# Mutating a minibinder against a Glycomyces NUDIX protein

The starting design is an 83-residue minibinder that lies against a NUDIX domain-containing protein from Glycomyces, pairing with one of its strands and leaning on a neighboring helix. All structures and outcomes here are computed predictions, untested at the bench.

Target sequence: MDTTRRTARVFLFDDQGRLVLIKRTRPGEDPYWVLPGGGIDPGETPEAAVRREAFEELGAHIASIDLVVTAHFPSQAMVLFTAKLVSMDIGARTGSEFTQPGRGRYDIELVPPDTLPHINLQPVEAHTFVLENPGVFSRR

Starting design: KGRIRGVAYRDENGTVVIDVSLPPDDDDDDDEEYEYEPRRKRKGSVPPIPIPEIEVDENATEEELRELARELMRQALRLVRAL

In the binder's second strand, Val16, Ile18 and Val20 form backbone hydrogen bonds with target Val68, Thr70 and His72. From the binder's helix, Met73 touches target Ala71, Phe73 and Glu125, while Leu77 rests on target Thr128 and Phe129. Binder Arg70 and Arg78 form salt bridges with target Glu125 and Glu132, respectively.

Every mutation below is in the binder. Each mutant is made from, and compared with, the best so far, called the working design.

## G2K, V20P, A69S and M73F

Is this set bad news for binding? Yes, predicted binding suffers, and the starting design stays. The mutant has no reliable placement on the target. Binder Val20 normally pairs with target His72, and proline lacks the backbone NH that strand pairing uses. That makes V20P a plausible culprit, though it is not isolated.

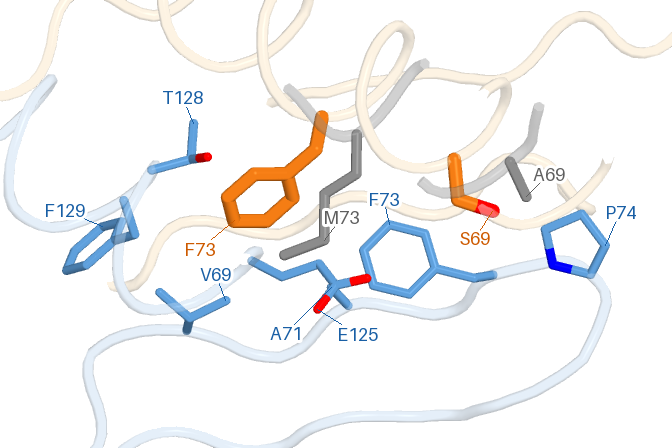
M73F and A69S near target Ala71, Phe73 and Glu125, with old side chains gray, new ones orange and target residues blue. In every panel, a dashed line is a polar contact in that particular model; the discussion ignores those that don't recur across predictions.

## V16I, D19Y, A69S and M73F

Would these mutations be a step backward? No, they are a predicted step forward, and this becomes the working design. Binder Phe73 keeps methionine's contacts and adds target Thr128. Binder Tyr19 lies against target His72, which aspartate only grazed. Binder Ile16 preserves the strand pairing, while Ser69 eases away from target Phe73. Broader aromatic packing may explain the gain, but no single mutation can claim it.

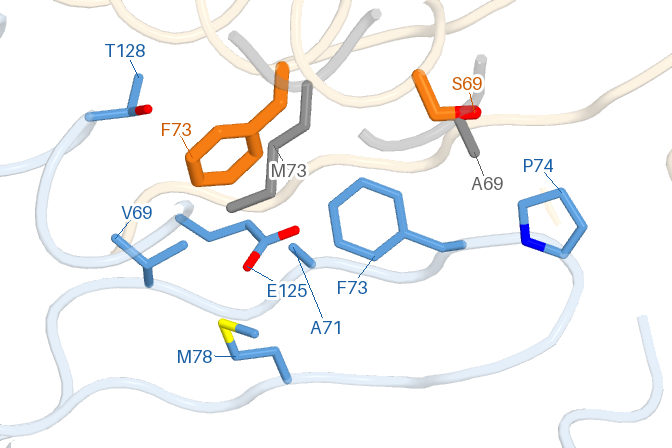
M73F and A69S beside target Ala71, Phe73, Glu125 and Thr128.

## F73W, R78K and R81I

Is this mutant worth synthesizing for tighter binding? No, it is predicted to bind worse. Binder Trp73 reaches further, to target Val69 and Leu80, and hydrogen-bonds to the backbone of target Glu125. However, binder Lys78 and Ile81 give up the arginines' salt bridges to target Glu132, and position 81 also loses its hydrogen bond there. A longer reach is no guarantee of a better design.

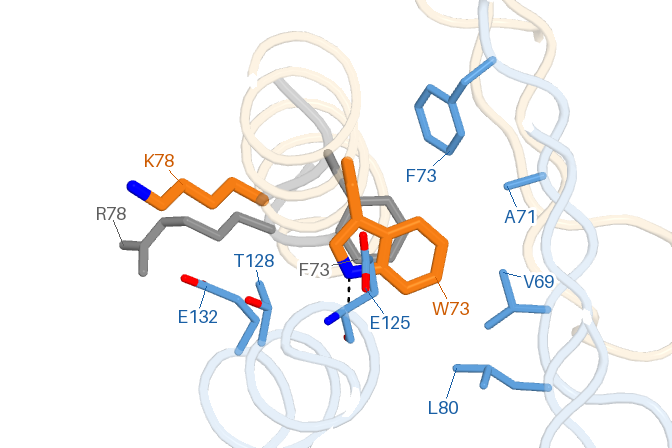
F73W and R78K with target Val69, Leu80, Glu125 and Glu132.

## Y36W

Does Y36W spell trouble for binding? No, the prediction is neutral, and the working design stays. Neither ring makes lasting contact with the target from this binder loop.

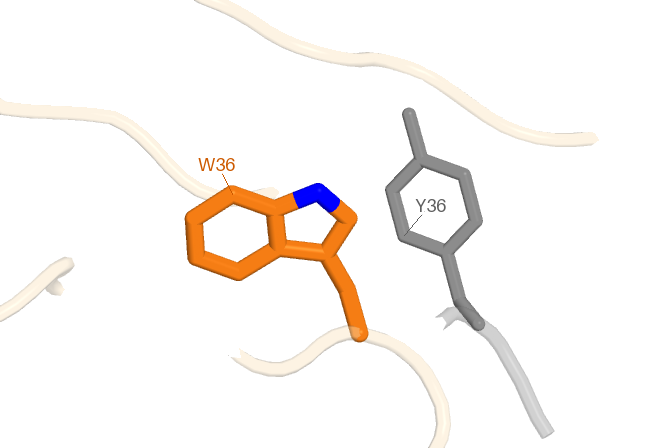
Y36W, with the old binder overlaid on the new pose and no target residue near enough to draw.

## R78Y

Would R78Y set the binder back? No, in the model it is more like standing still, and the mutation is not kept. Binder Arg78 forms a salt bridge with target Glu132, whereas tyrosine only brushes that residue. The bridge appears dispensable, perhaps because binder Arg81 also engages the same glutamate.

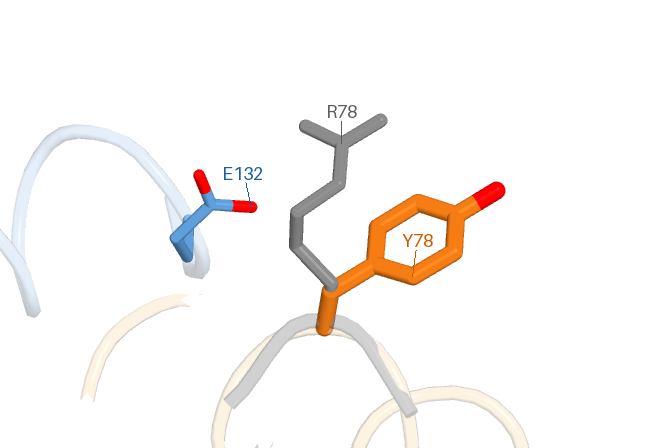
R78Y next to target Glu132.

## I18L, L22S, F73Q and L77Q

Is this combination worth making? No, predicted binding is far worse, with no dependable pose. In the working design, binder Ile18 contacts target Ala71 and binder Leu22 contacts target Pro74, while binder Phe73 and Leu77 cover the target's helix around Thr128. Turning three of these hydrophobic side chains polar probably strips away much of the packing.

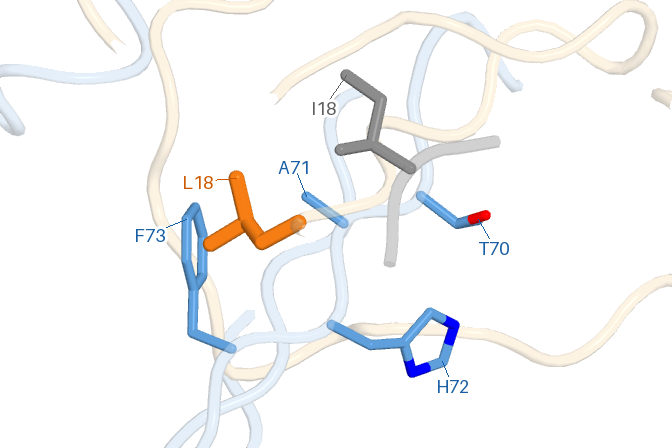
I18L, overlaid on the working design's pose, near target Thr70, Ala71, His72 and Phe73.

## V17D

Is V17D bad news for binding? No, predicted binding is about the same, so valine stays. Binder Val17 hardly reaches target Thr70, whereas aspartate hydrogen-bonds to both Thr70 and His72. Meanwhile, binder Thr15 loses its packing against target Val68 and Val69, and binder Ile18 leaves target Ala71. The gains and losses may cancel.

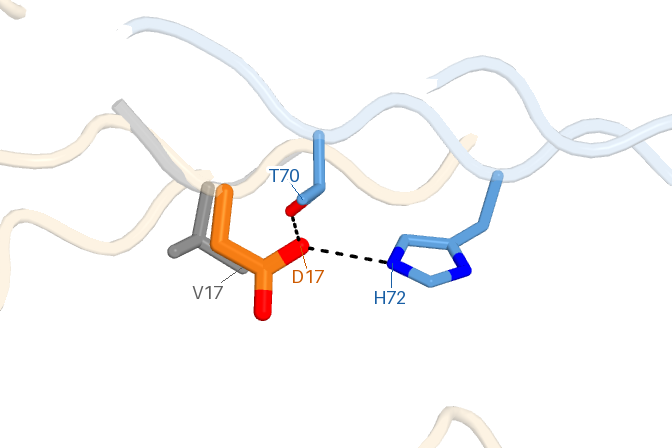
V17D beside target Thr70 and His72.

## S21T, R70L and F73W

Would this trio be a step backward? Yes, predicted binding worsens sharply, and no convincing pose emerges. Binder Ser21 has little contact to lose, but leucine cannot replace binder Arg70's salt bridge to target Glu125, and tryptophan adds bulk where strand and helix meet. Either could contribute.

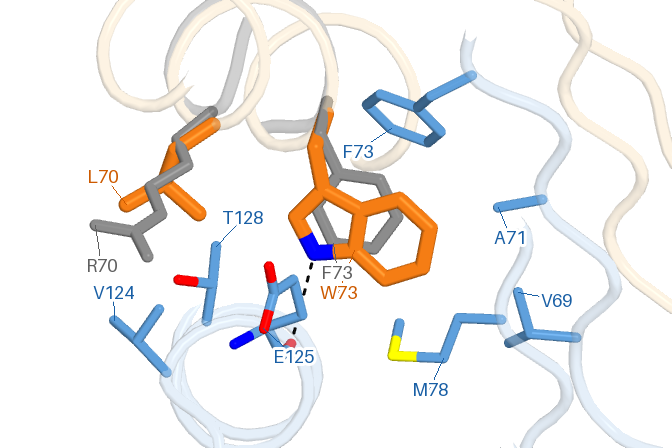
F73W and R70L among target Ala71, Phe73, Val124 and Glu125.

## Y19F

Does Y19F merit synthesis if the goal is tighter binding? Probably not, as predicted binding looks unchanged. Both binder rings rest on target His72, suggesting that the hydroxyl adds little. Tyrosine stays.

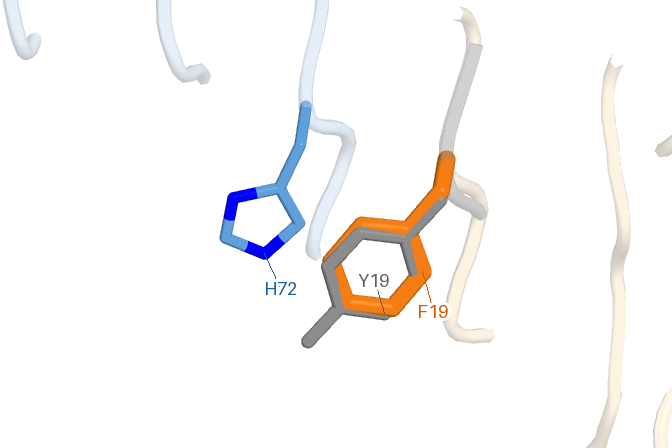
Y19F against target His72.

## I16H

Does I16H hurt binding? Yes, predicted binding suffers badly, and the pose becomes uncertain. Binder Ile16 pairs through its backbone with target Val68 and Thr70. Histidine could in principle make the same bonds, so the side chain is the likely problem. A polar ring may suit this site less well than the beta-branched valine and isoleucine, which favor strands.

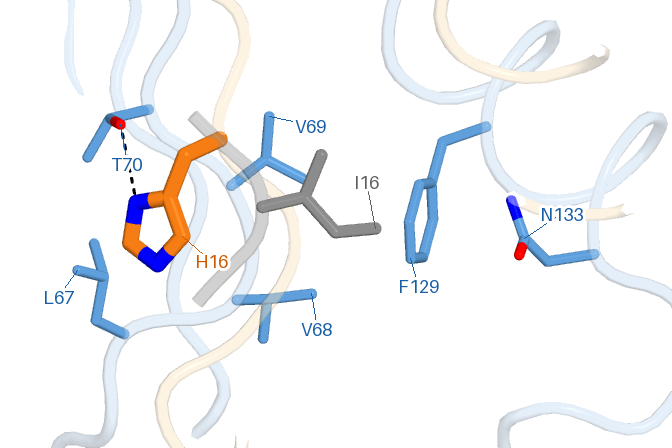
I16H near target Val68, Val69, Thr70 and Phe129.

## F73W

Would F73W alone be a step backward? Yes, a large one in the prediction, leaving no trustworthy pose. Binder Phe73 nestles among target Ala71, Phe73, Glu125 and Thr128, and the larger ring may fit there less readily. Tryptophan does find a pose alongside R78K and R81I, though that mutant also fares worse. The contacts do not explain the difference.

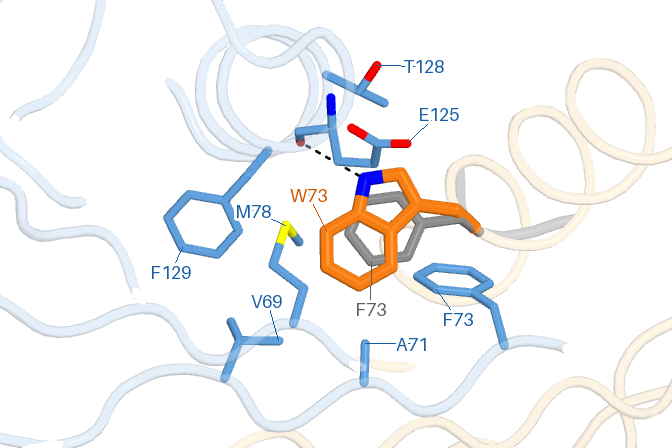
F73W surrounded by target Ala71, Phe73, Glu125 and Thr128.

## L22Q, R70G and F73I

Is this mutant worth synthesizing? No, it is expected to bind worse. Binder Gln22 still touches target Pro74, but Gly70 gives up the salt bridge to target Glu125 and the contact with Val124. Binder Ile73 no longer reaches target Ala71 or Thr128. The thinner helix contacts probably matter, and glycine may also loosen the binder's helix.

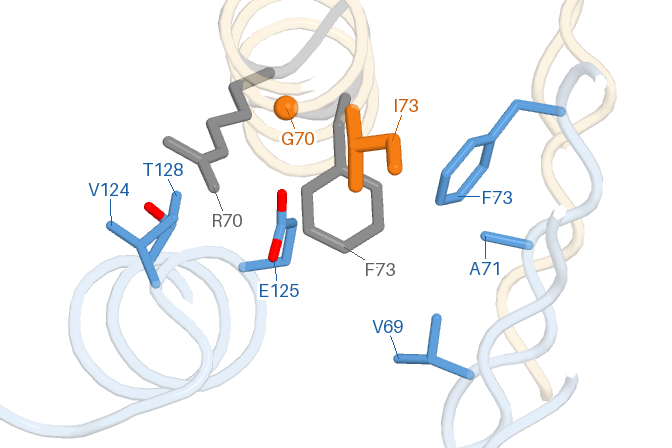
F73I and R70G near target Ala71, Val124, Glu125 and Thr128.

## V20L

Is V20L bad news for binding? No, good news: predicted binding improves, and this becomes the working design. Like valine, binder Leu20 pairs with the backbone of target His72 and leans on target Phe73. The partners are unchanged, so the reason is uncertain, but the longer side chain may fit the ring more snugly.

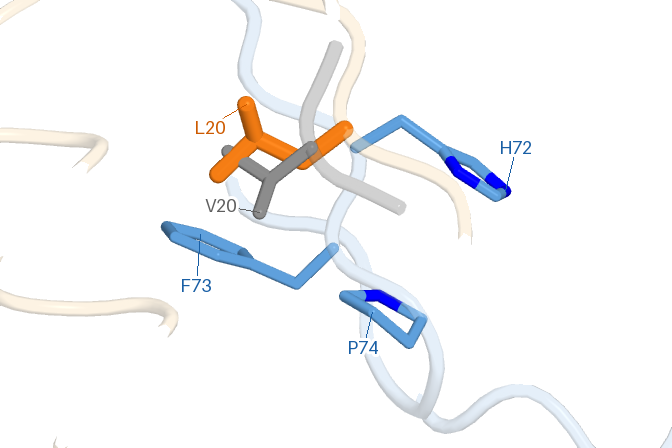
V20L beside target His72, Phe73 and Pro74.

## I16R, Y19R and L77M

Would these mutations move the binder backward? Yes, predicted binding falls steeply, with no credible pose. Long, charged side chains replace binder Ile16 in the paired strand and Tyr19 against target His72, while flexible methionine replaces binder Leu77 against target Phe129. The histidine result makes position 16 a suspect, but the blame cannot be divided.

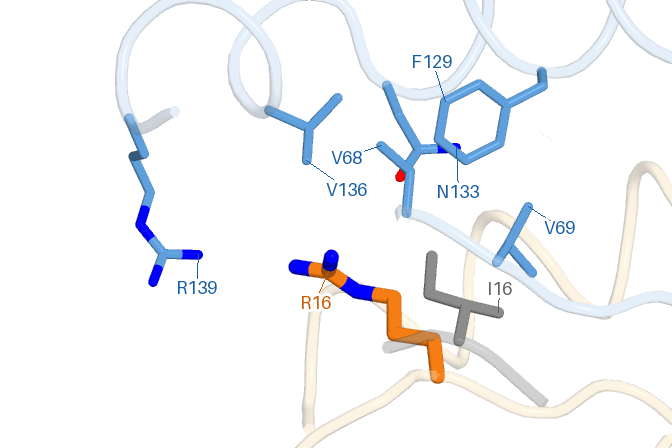
I16R near target Val68, Val69, Phe129 and Asn133.

## T15V, L72M and A76G

Is this set worth making for tighter binding? Yes, the prediction favors it, and it becomes the working design. Binder Val15 loses threonine's hydrogen bond to the backbone of target Leu67 but still packs against target Leu67, Val68 and Val69, a nonpolar stretch that should suit it. Binder Ile16 gains target Val69, while Ile18 loses target Ala71. Binder positions 72 and 76 have no stable target contact before or after, yet could affect how the helix settles, so the credit belongs to the set.

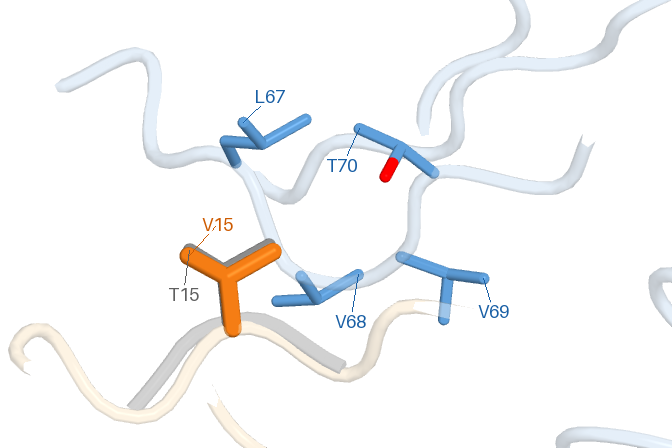
T15V along target Leu67, Val68 and Val69.

## V15F, I16L and R70H

Is this combination bad for binding? Yes, predicted binding drops. Binder Phe15 holds only target Leu67, Leu16 loses its backbone pairing with target Val68, and binder Phe73 loses target Val69. Binder His70 trades the salt bridge to target Glu125 for a hydrogen bond to Thr128. Removing adjacent beta-branched residues may fray this end of the strand.

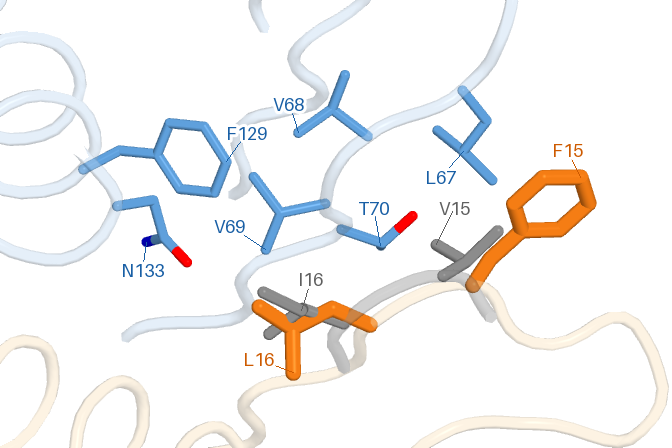
I16L and V15F beside target Leu67, Val68, Val69 and Thr70.

## I16L, S21P, R70M and F73Y

Would this mutant be a step backward? Yes, predicted binding is much worse, and the binder shifts on the target. Binder Leu16 keeps its pairing and reaches target Phe129, but Pro21 loses serine's faint touch on target Pro74. Binder Met70 packs against target Glu125 without a salt bridge. Binder Tyr73 hydrogen-bonds to that residue's backbone but loses target Val69, and binder Ser69 leaves target Phe73. The new contacts apparently cannot offset the losses.

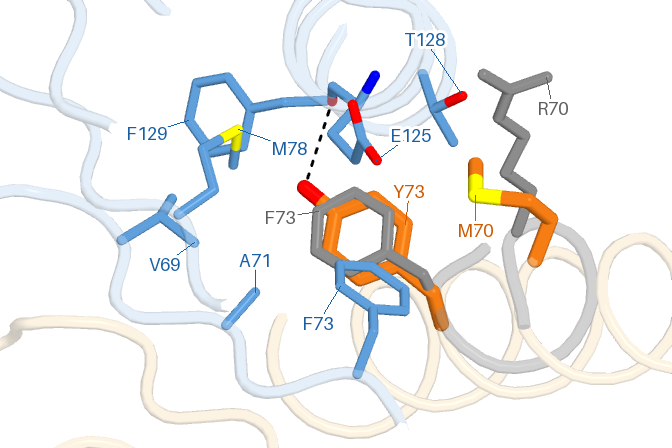
F73Y and R70M near target Val69, Phe73, Glu125 and Thr128.

## D25A

Is D25A worth synthesizing? Probably not, since computed binding hardly changes, and aspartate stays. Neither side chain holds on to the target from this binder loop.

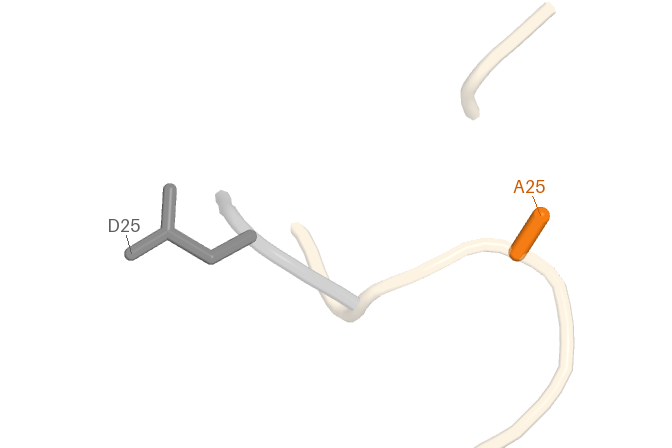
D25A, with the old binder overlaid on the new pose and no target residue within drawing range.

## The final design

The best design carries T15V, V16I, D19Y, V20L, A69S, L72M, M73F and A76G. It is predicted to bind far better than the starting design, with a confidently modelled interface.

Final design: KGRIRGVAYRDENGVIVIYLSLPPDDDDDDDEEYEYEPRRKRKGSVPPIPIPEIEVDENATEEELRELSREMFRQGLRLVRAL

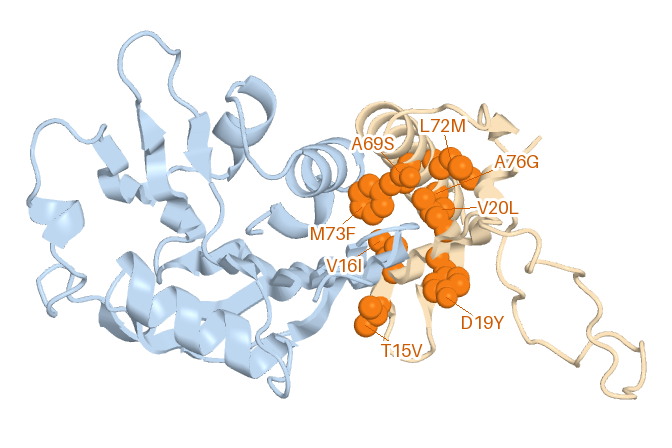
The final complex, with the target pale blue, the binder pale orange and side chains that differ from the start as orange spheres.

## What this target wants from a binder

The predictions favor an unbroken binder strand, with positions 16, 18 and 20 pairing to target Val68, Thr70 and His72. Favored side chains are valine at 15, isoleucine at 16, tyrosine or phenylalanine at 19, and leucine at 20. Leucine at 20 is the only gain traced to a single mutation.

On the binder's helix, they favor phenylalanine at 73, bridging the target's strand and helix, and leucine at 77 against target Thr128 and Phe129. Arginine at 70, paired with target Glu125, and at 81, beside target Glu132, also looks worth keeping, although positions 70, 77 and 81 are never changed alone. Binder positions 17, 25, 36 and 78 tolerate the substitutions tried.

The predictions argue most directly against histidine at binder position 16 and tryptophan at 73. Combined mutants also caution against proline in the pairing strand and polar replacements for the hydrophobic contacts. Extra hydrogen bonds, by themselves, are no promise of tighter predicted binding.